The target is an endonuclease from Senegalimassilia anaerobia, or possibly one domain of it.

Target sequence: MSNLEKRAVDATAAYLCSKGYDVLDMLDGNEAVKIVARDNDTDETVFVSVQLRQRASDAEPAQPQRAEYEAEACEWLADHGNLGKCRFDAVLLTVAGDGRALLRHHINCLGTF

Starting binder sequence: MSEREIERALDNMIILLGVFPGLNEEEIINEREVYSSAAAIRSLSRSELRRGRRFARRIRRMRDRQ

All structures here were modeled, so every effect on binding is a prediction, not a measurement.

The first mutant of the binder, L17→F + S36→F, scored level with the starting design. In the binder's first helix, F17 kept the leucine's contacts with target A14, Y15 and S18 and also reached L103. In its second strand, F36 added contact with target A101. Binder L10 and M13 lost contacts, however, perhaps offsetting these gains, and the starting design remained the running best.

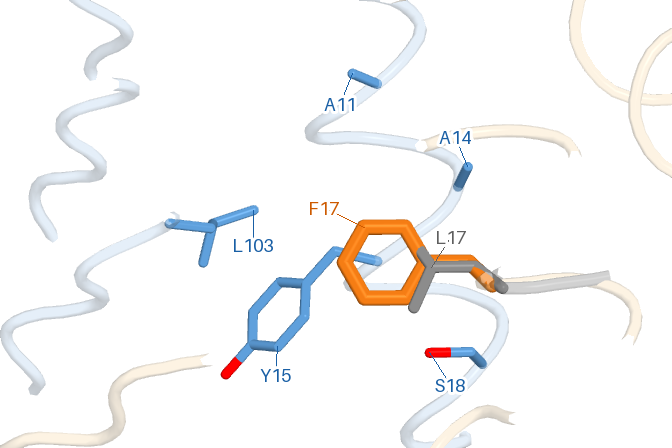
L17→F near target A14, Y15, S18 and L103, with the old side chain in gray, the new one in orange and target residues in blue. Only one of the repeated predictions is pictured each time, with dashes for its possible hydrogen bonds; the text goes by what most predictions agree on, which may be fewer bonds.

S36→F alone was predicted to be harmless but no help, and was not kept. Serine and phenylalanine both hydrogen-bonded to target A101 through the backbone, a pairing that needs no particular side chain. The ring added nonpolar contact there, while binder M13 shifted from target A101, L102 and L103 to L93.

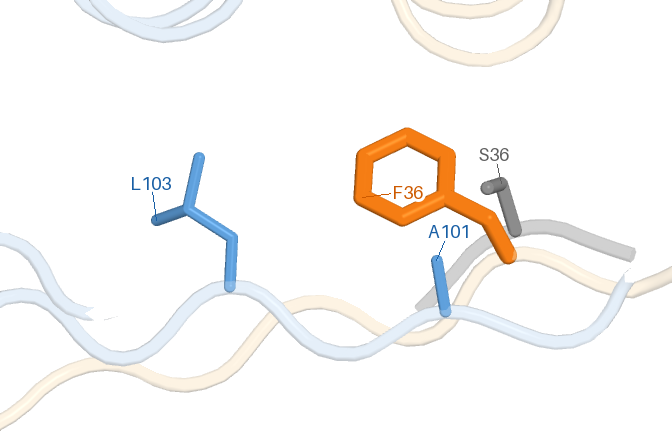
S36→F beside target A101 and L103.

With V34→A + Q66→R, the prediction hardly moved, and neither mutation was adopted. On the binder's second strand, A34 still touched target Y15 and bonded to the backbone of L103, so a methyl group seemed sufficient. At the binder's C-terminus, arginine gave up the glutamine's contacts with target D25 and M26.

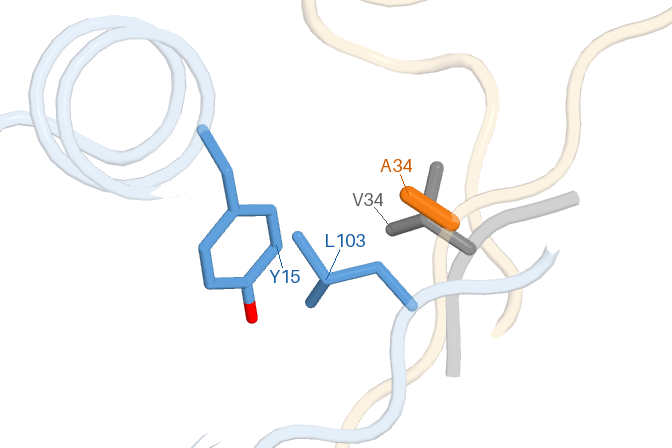
V34→A next to target Y15 and L103.

E3→M + L10→A came out far behind in the prediction and was discarded. The model could no longer place the binder reliably. Both positions lie in the first helix, where E3 had touched only target L4, but L10 had nestled among R7, A8, L52, L93 and V95. Shrinking this leucine probably emptied a largely hydrophobic pocket, although the pair did not isolate that effect.

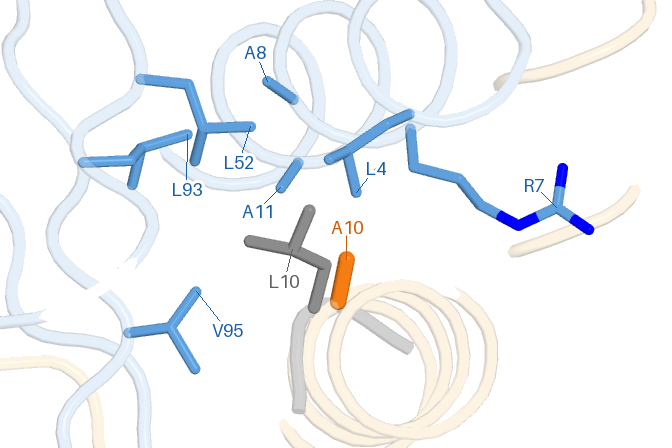
L10→A among target L4, R7, A8, A11, L52, L93 and V95.

The single mutation L10→R was predicted to be very harmful and was also rejected. Again no dependable binding arrangement emerged. Arginine would bring a positive charge against the target's nonpolar L52, L93 and V95 and close to its R7. Together with the alanine mutant, this suggested that the site needs both bulk and hydrophobicity.

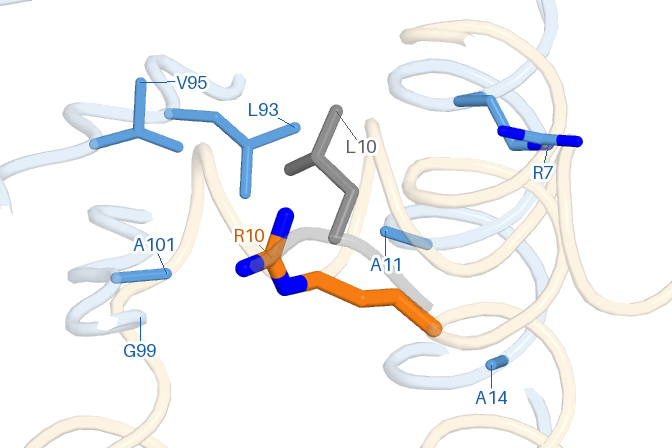
L10→R, laid onto the earlier design's pose, with target R7, A11, L93 and V95.

E7→F scored about the same as the running best, which stayed in place. The glutamate, in the first helix, had formed a salt bridge with target R7. Phenylalanine lost that bridge but still lay against L4 and R7 and reached N3, apparently an even trade of charge pairing for surface contact.

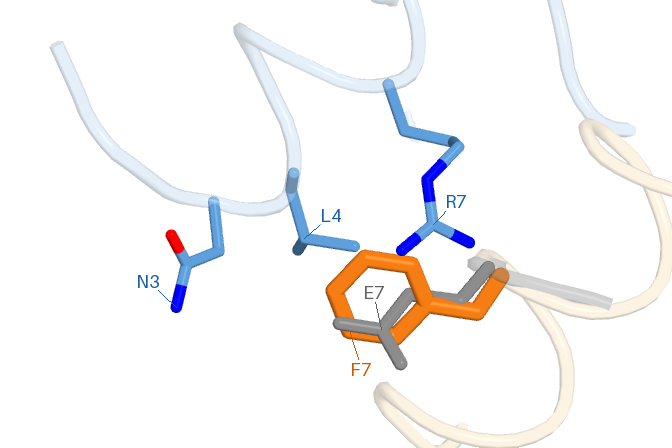
E7→F near target N3, L4 and R7.

E31→D + R63→Q left predicted binding essentially unchanged and was not carried forward. The shorter acid on the second strand still touched target H106. In the third helix, Q63 stayed against target K6 and M26 and replaced the arginine's salt bridge to D10 with a hydrogen bond, which may have been an adequate substitute.

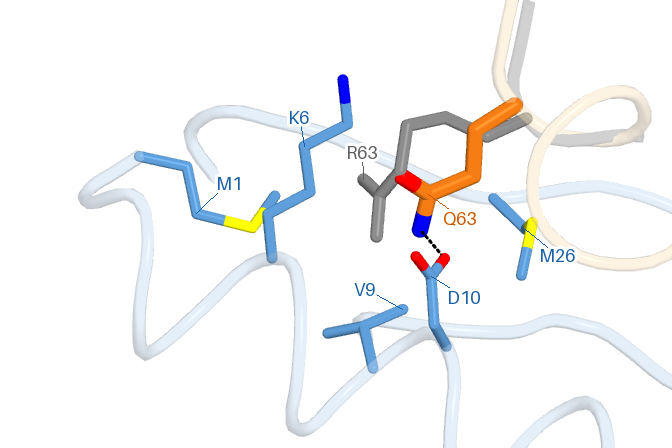
R63→Q with target K6, D10 and M26.

E3→I + M62→F came out even in the prediction and was set aside. I3 touched target L4 as the glutamate had, and this tolerance of a nonpolar residue pointed further toward L10→A as the earlier problem. In the third helix, F62 added target L24 and D25 to the methionine's V23 and M26, but the wider contact brought no net benefit.

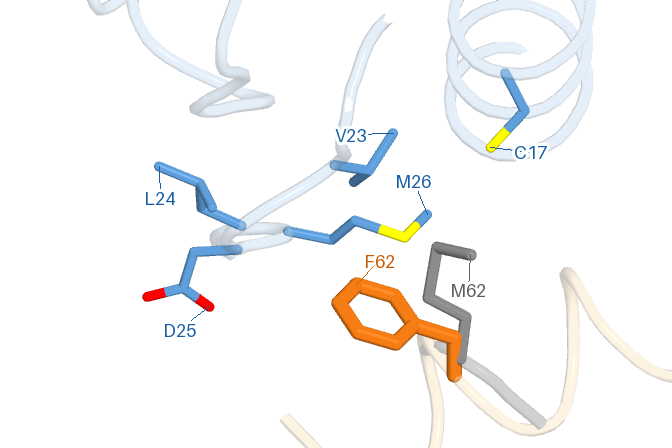
M62→F beside target V23, L24, D25 and M26.

S36→F + A38→F scored above the starting design and became the running best. A38, in the binder's second helix, had only grazed target D98 and G99. F38 rested on G99 and A101 and formed a backbone hydrogen bond with G99, next to the one between F36 and A101. Such small target residues leave room for a ring to lie close. Since S36→F alone had been neutral, F38 probably supplied the gain, by itself or with F36.

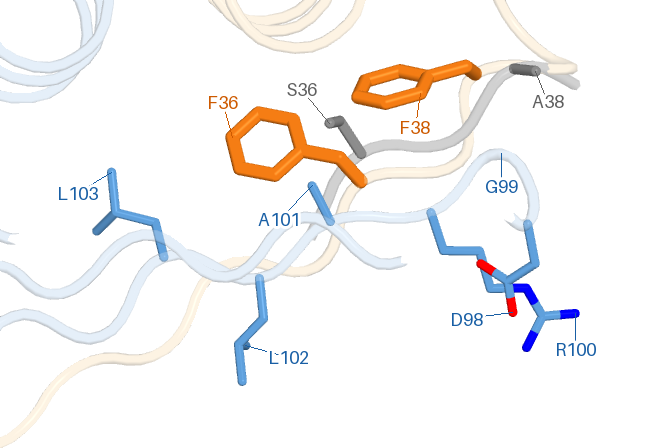
S36→F + A38→F along target D98 to L103.

The mutant I6→L + E33→D was predicted to bind more tightly still, and both mutations were retained. In the first helix, L6 met the same target residues as isoleucine, L4, Q54 and V95, though its different branching may have fitted them better. On the second strand, D33 kept its contacts with target L102 and R104 and gained a salt bridge to R104. This mutant alone could not show which mutation mattered.

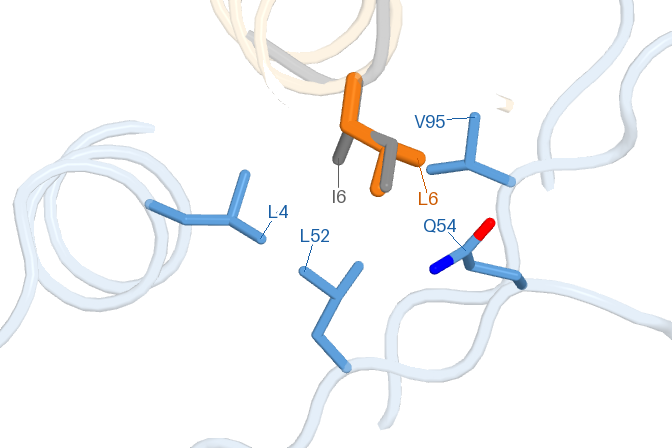
I6→L among target L4, L52, Q54 and V95.

I14→F scored far below the running best and was dropped. The isoleucine had sat against D10, A11 and A14 on the target's helix. Phenylalanine lost A11, and binder E7 and D11 lost interactions with target R7. The ring was probably too large for this close meeting of helices and disturbed its neighbors.

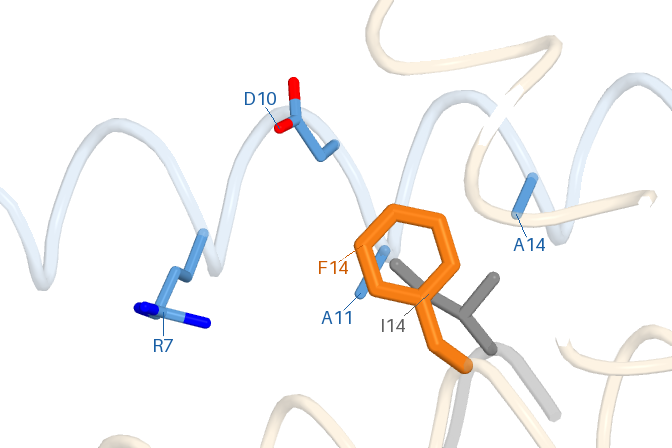
I14→F facing target R7, D10, A11 and A14.

I28→R came out ahead in the prediction and joined the running best. The isoleucine, on the binder's first strand, had made no consistent contact with the target. The arginine lay near target R104, a pairing of like charges that would normally be unfavorable, so the contacts did not explain the gain.

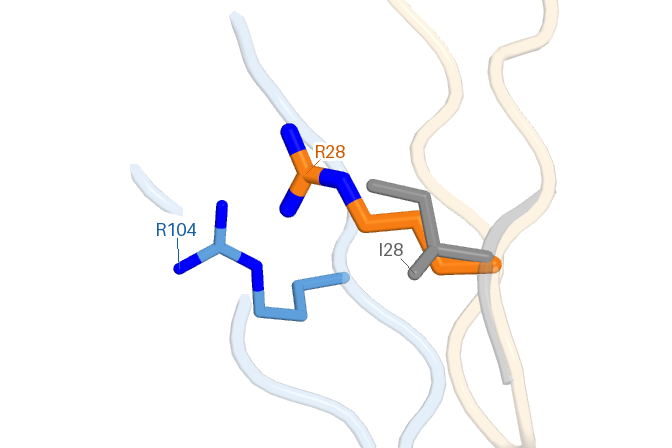
I28→R near target R104.

The double reversion L6→I + D33→E was inferior by the score, so L6 and D33 stayed. I6 held on to target L4 and Q54 but lost V95, while E33 touched target L102 and R104 without the salt bridge. Either a looser hydrophobic fit or the missing charge pair could have been responsible.

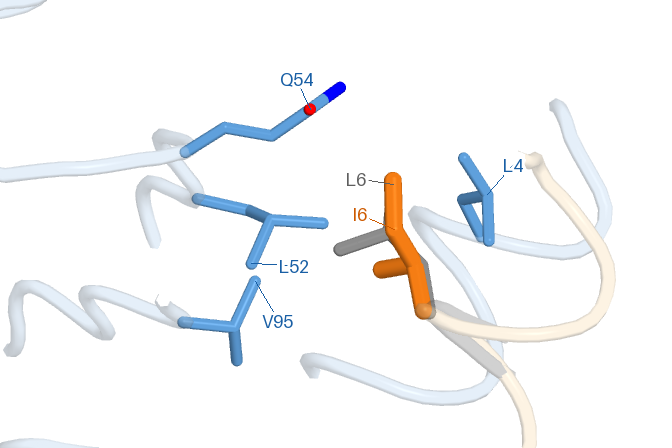
L6→I among target L4, L52, Q54 and V95.

P21→K was predicted to be helpful and was carried forward. The proline, in a binder loop, had made a backbone hydrogen bond to target K19, whereas lysine made no lasting contact. Elsewhere, binder F38 reached target R100, I59 reached A13, and M62 exchanged M26 for C17. Removing the rigid proline may have let the binder settle differently, but the local contacts offered no explanation.

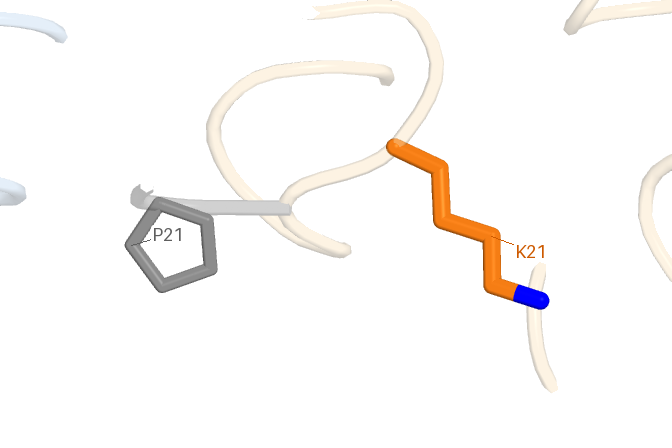
P21→K, with the old binder laid onto the new pose and no target residue close enough to draw.

D33→E on its own scored on a par with the running best and was not adopted. Glutamate again touched target L102 and R104 without forming the salt bridge. That bridge therefore seemed dispensable, making leucine at binder position 6 the likelier source of the differences in the earlier paired mutants.

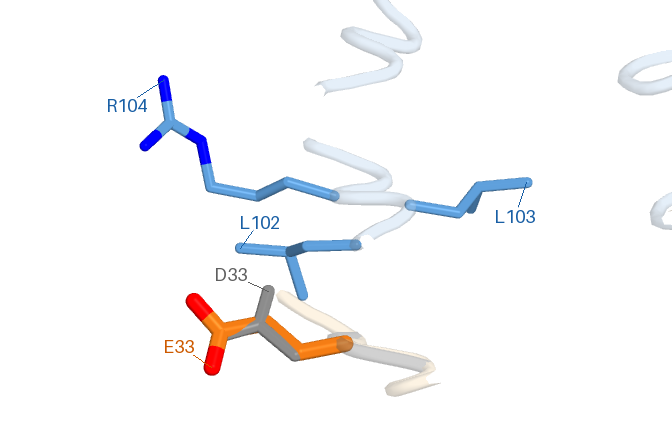
D33→E beside target L102, L103 and R104.

V34→M + F38→N was predicted to bind more weakly and was rejected. M34 preserved the contact with target Y15 and the backbone bond to L103. N38 kept its backbone bond to target G99 but no longer covered R100 and A101. Loss of the ring's broad surface was a plausible cause, though crowding by methionine could not be excluded.

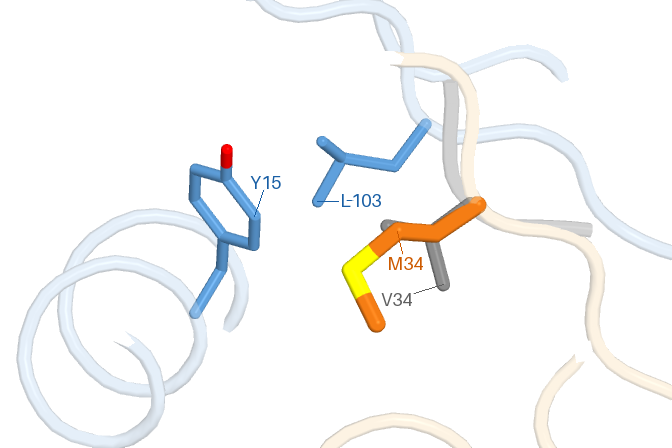
V34→M next to target Y15 and L103.

For D33→L + R63→V, the prediction showed no real difference, and the running best stood. L33 stayed against target L102 and R104, and V63 against D10 and M26. The salt bridges to target R104, D10 and D28 disappeared, as did a hydrogen bond to the backbone of K6. These charge pairs may have added little, as is common where water competes for them.

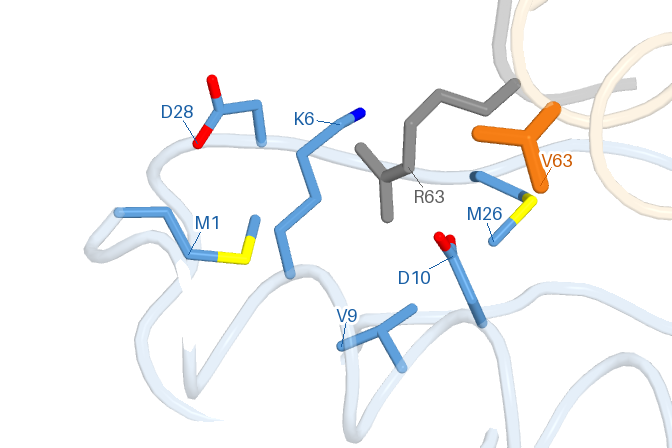
R63→V with target K6, D10, M26 and D28.

M1→N was predicted to be harmless, but offered no gain and was not kept. The binder's N-terminal methionine had touched target V95 and G97, while asparagine found no steady partner. A chain end is often mobile, which may be why these contacts counted for little.

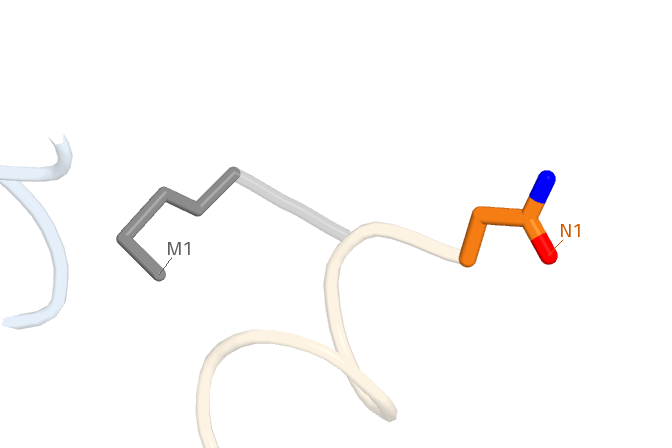
M1→N, with the old binder laid onto the new pose and no target residue near enough to draw.

D33→E + F36→I scored much like the running best and did not replace it. E33 again lacked the salt bridge to target R104, and I36 preserved both the backbone bond and the contact with target A101. An aromatic ring thus appeared unnecessary at this strand position.

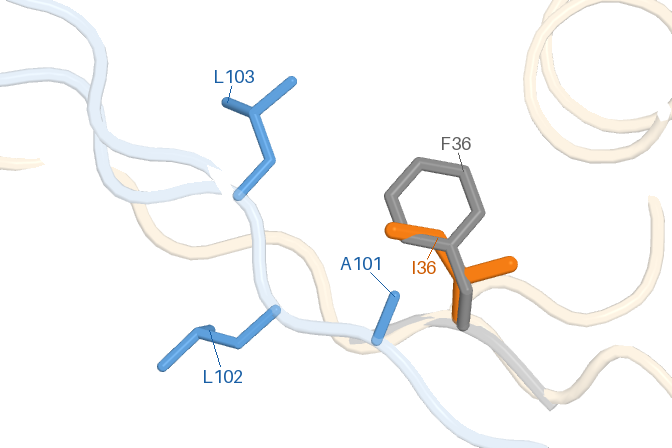
F36→I along target A101, L102 and L103.

The best design overall was the one completed by P21→K. It carried I6→L + P21→K + I28→R + E33→D + S36→F + A38→F and scored far above the starting design, with a confidently modeled interface.

Final binder sequence: MSERELERALDNMIILLGVFKGLNEEERINERDVYFSFAAIRSLSRSELRRGRRFARRIRRMRDRQ

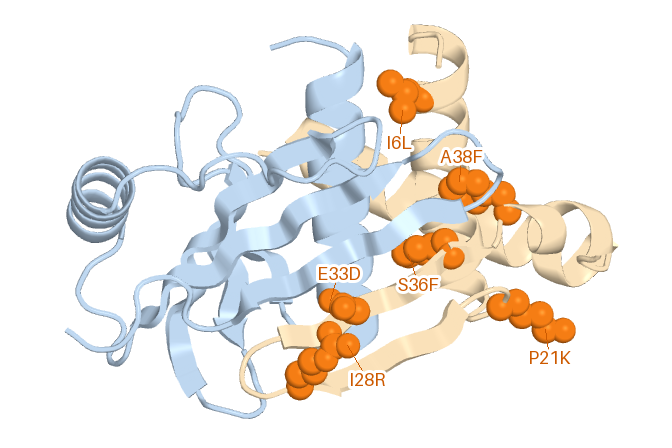
The final complex, with the target in pale blue, the binder in pale orange and the side chains that differ from the start as orange spheres.

On this target, the predictions favor a binder whose first helix presents well-fitted aliphatic side chains. Binder L10 belongs against target R7, A8 and L52, I14 against D10, A11 and A14, and leucine appears preferable to isoleucine at position 6, against L4, Q54 and V95. They also favor a broad ring at binder position 38, over target G99, R100 and A101. Beside it, binder residues 30 to 36 pair through the backbone with the target's A101 to I107 stretch and accept varied side chains. Binder F55 and I59 cover more of the target's helix, but were never varied.

The salt bridges from binder positions 7, 33 and 63 appear replaceable, while K21 and R28 are favored for reasons the contacts leave unclear. The predictions argue most strongly against arginine at binder position 10 and phenylalanine at 14. With less certainty, because these mutations came in pairs, they also discourage shrinking L10 or replacing F38 with a small polar residue.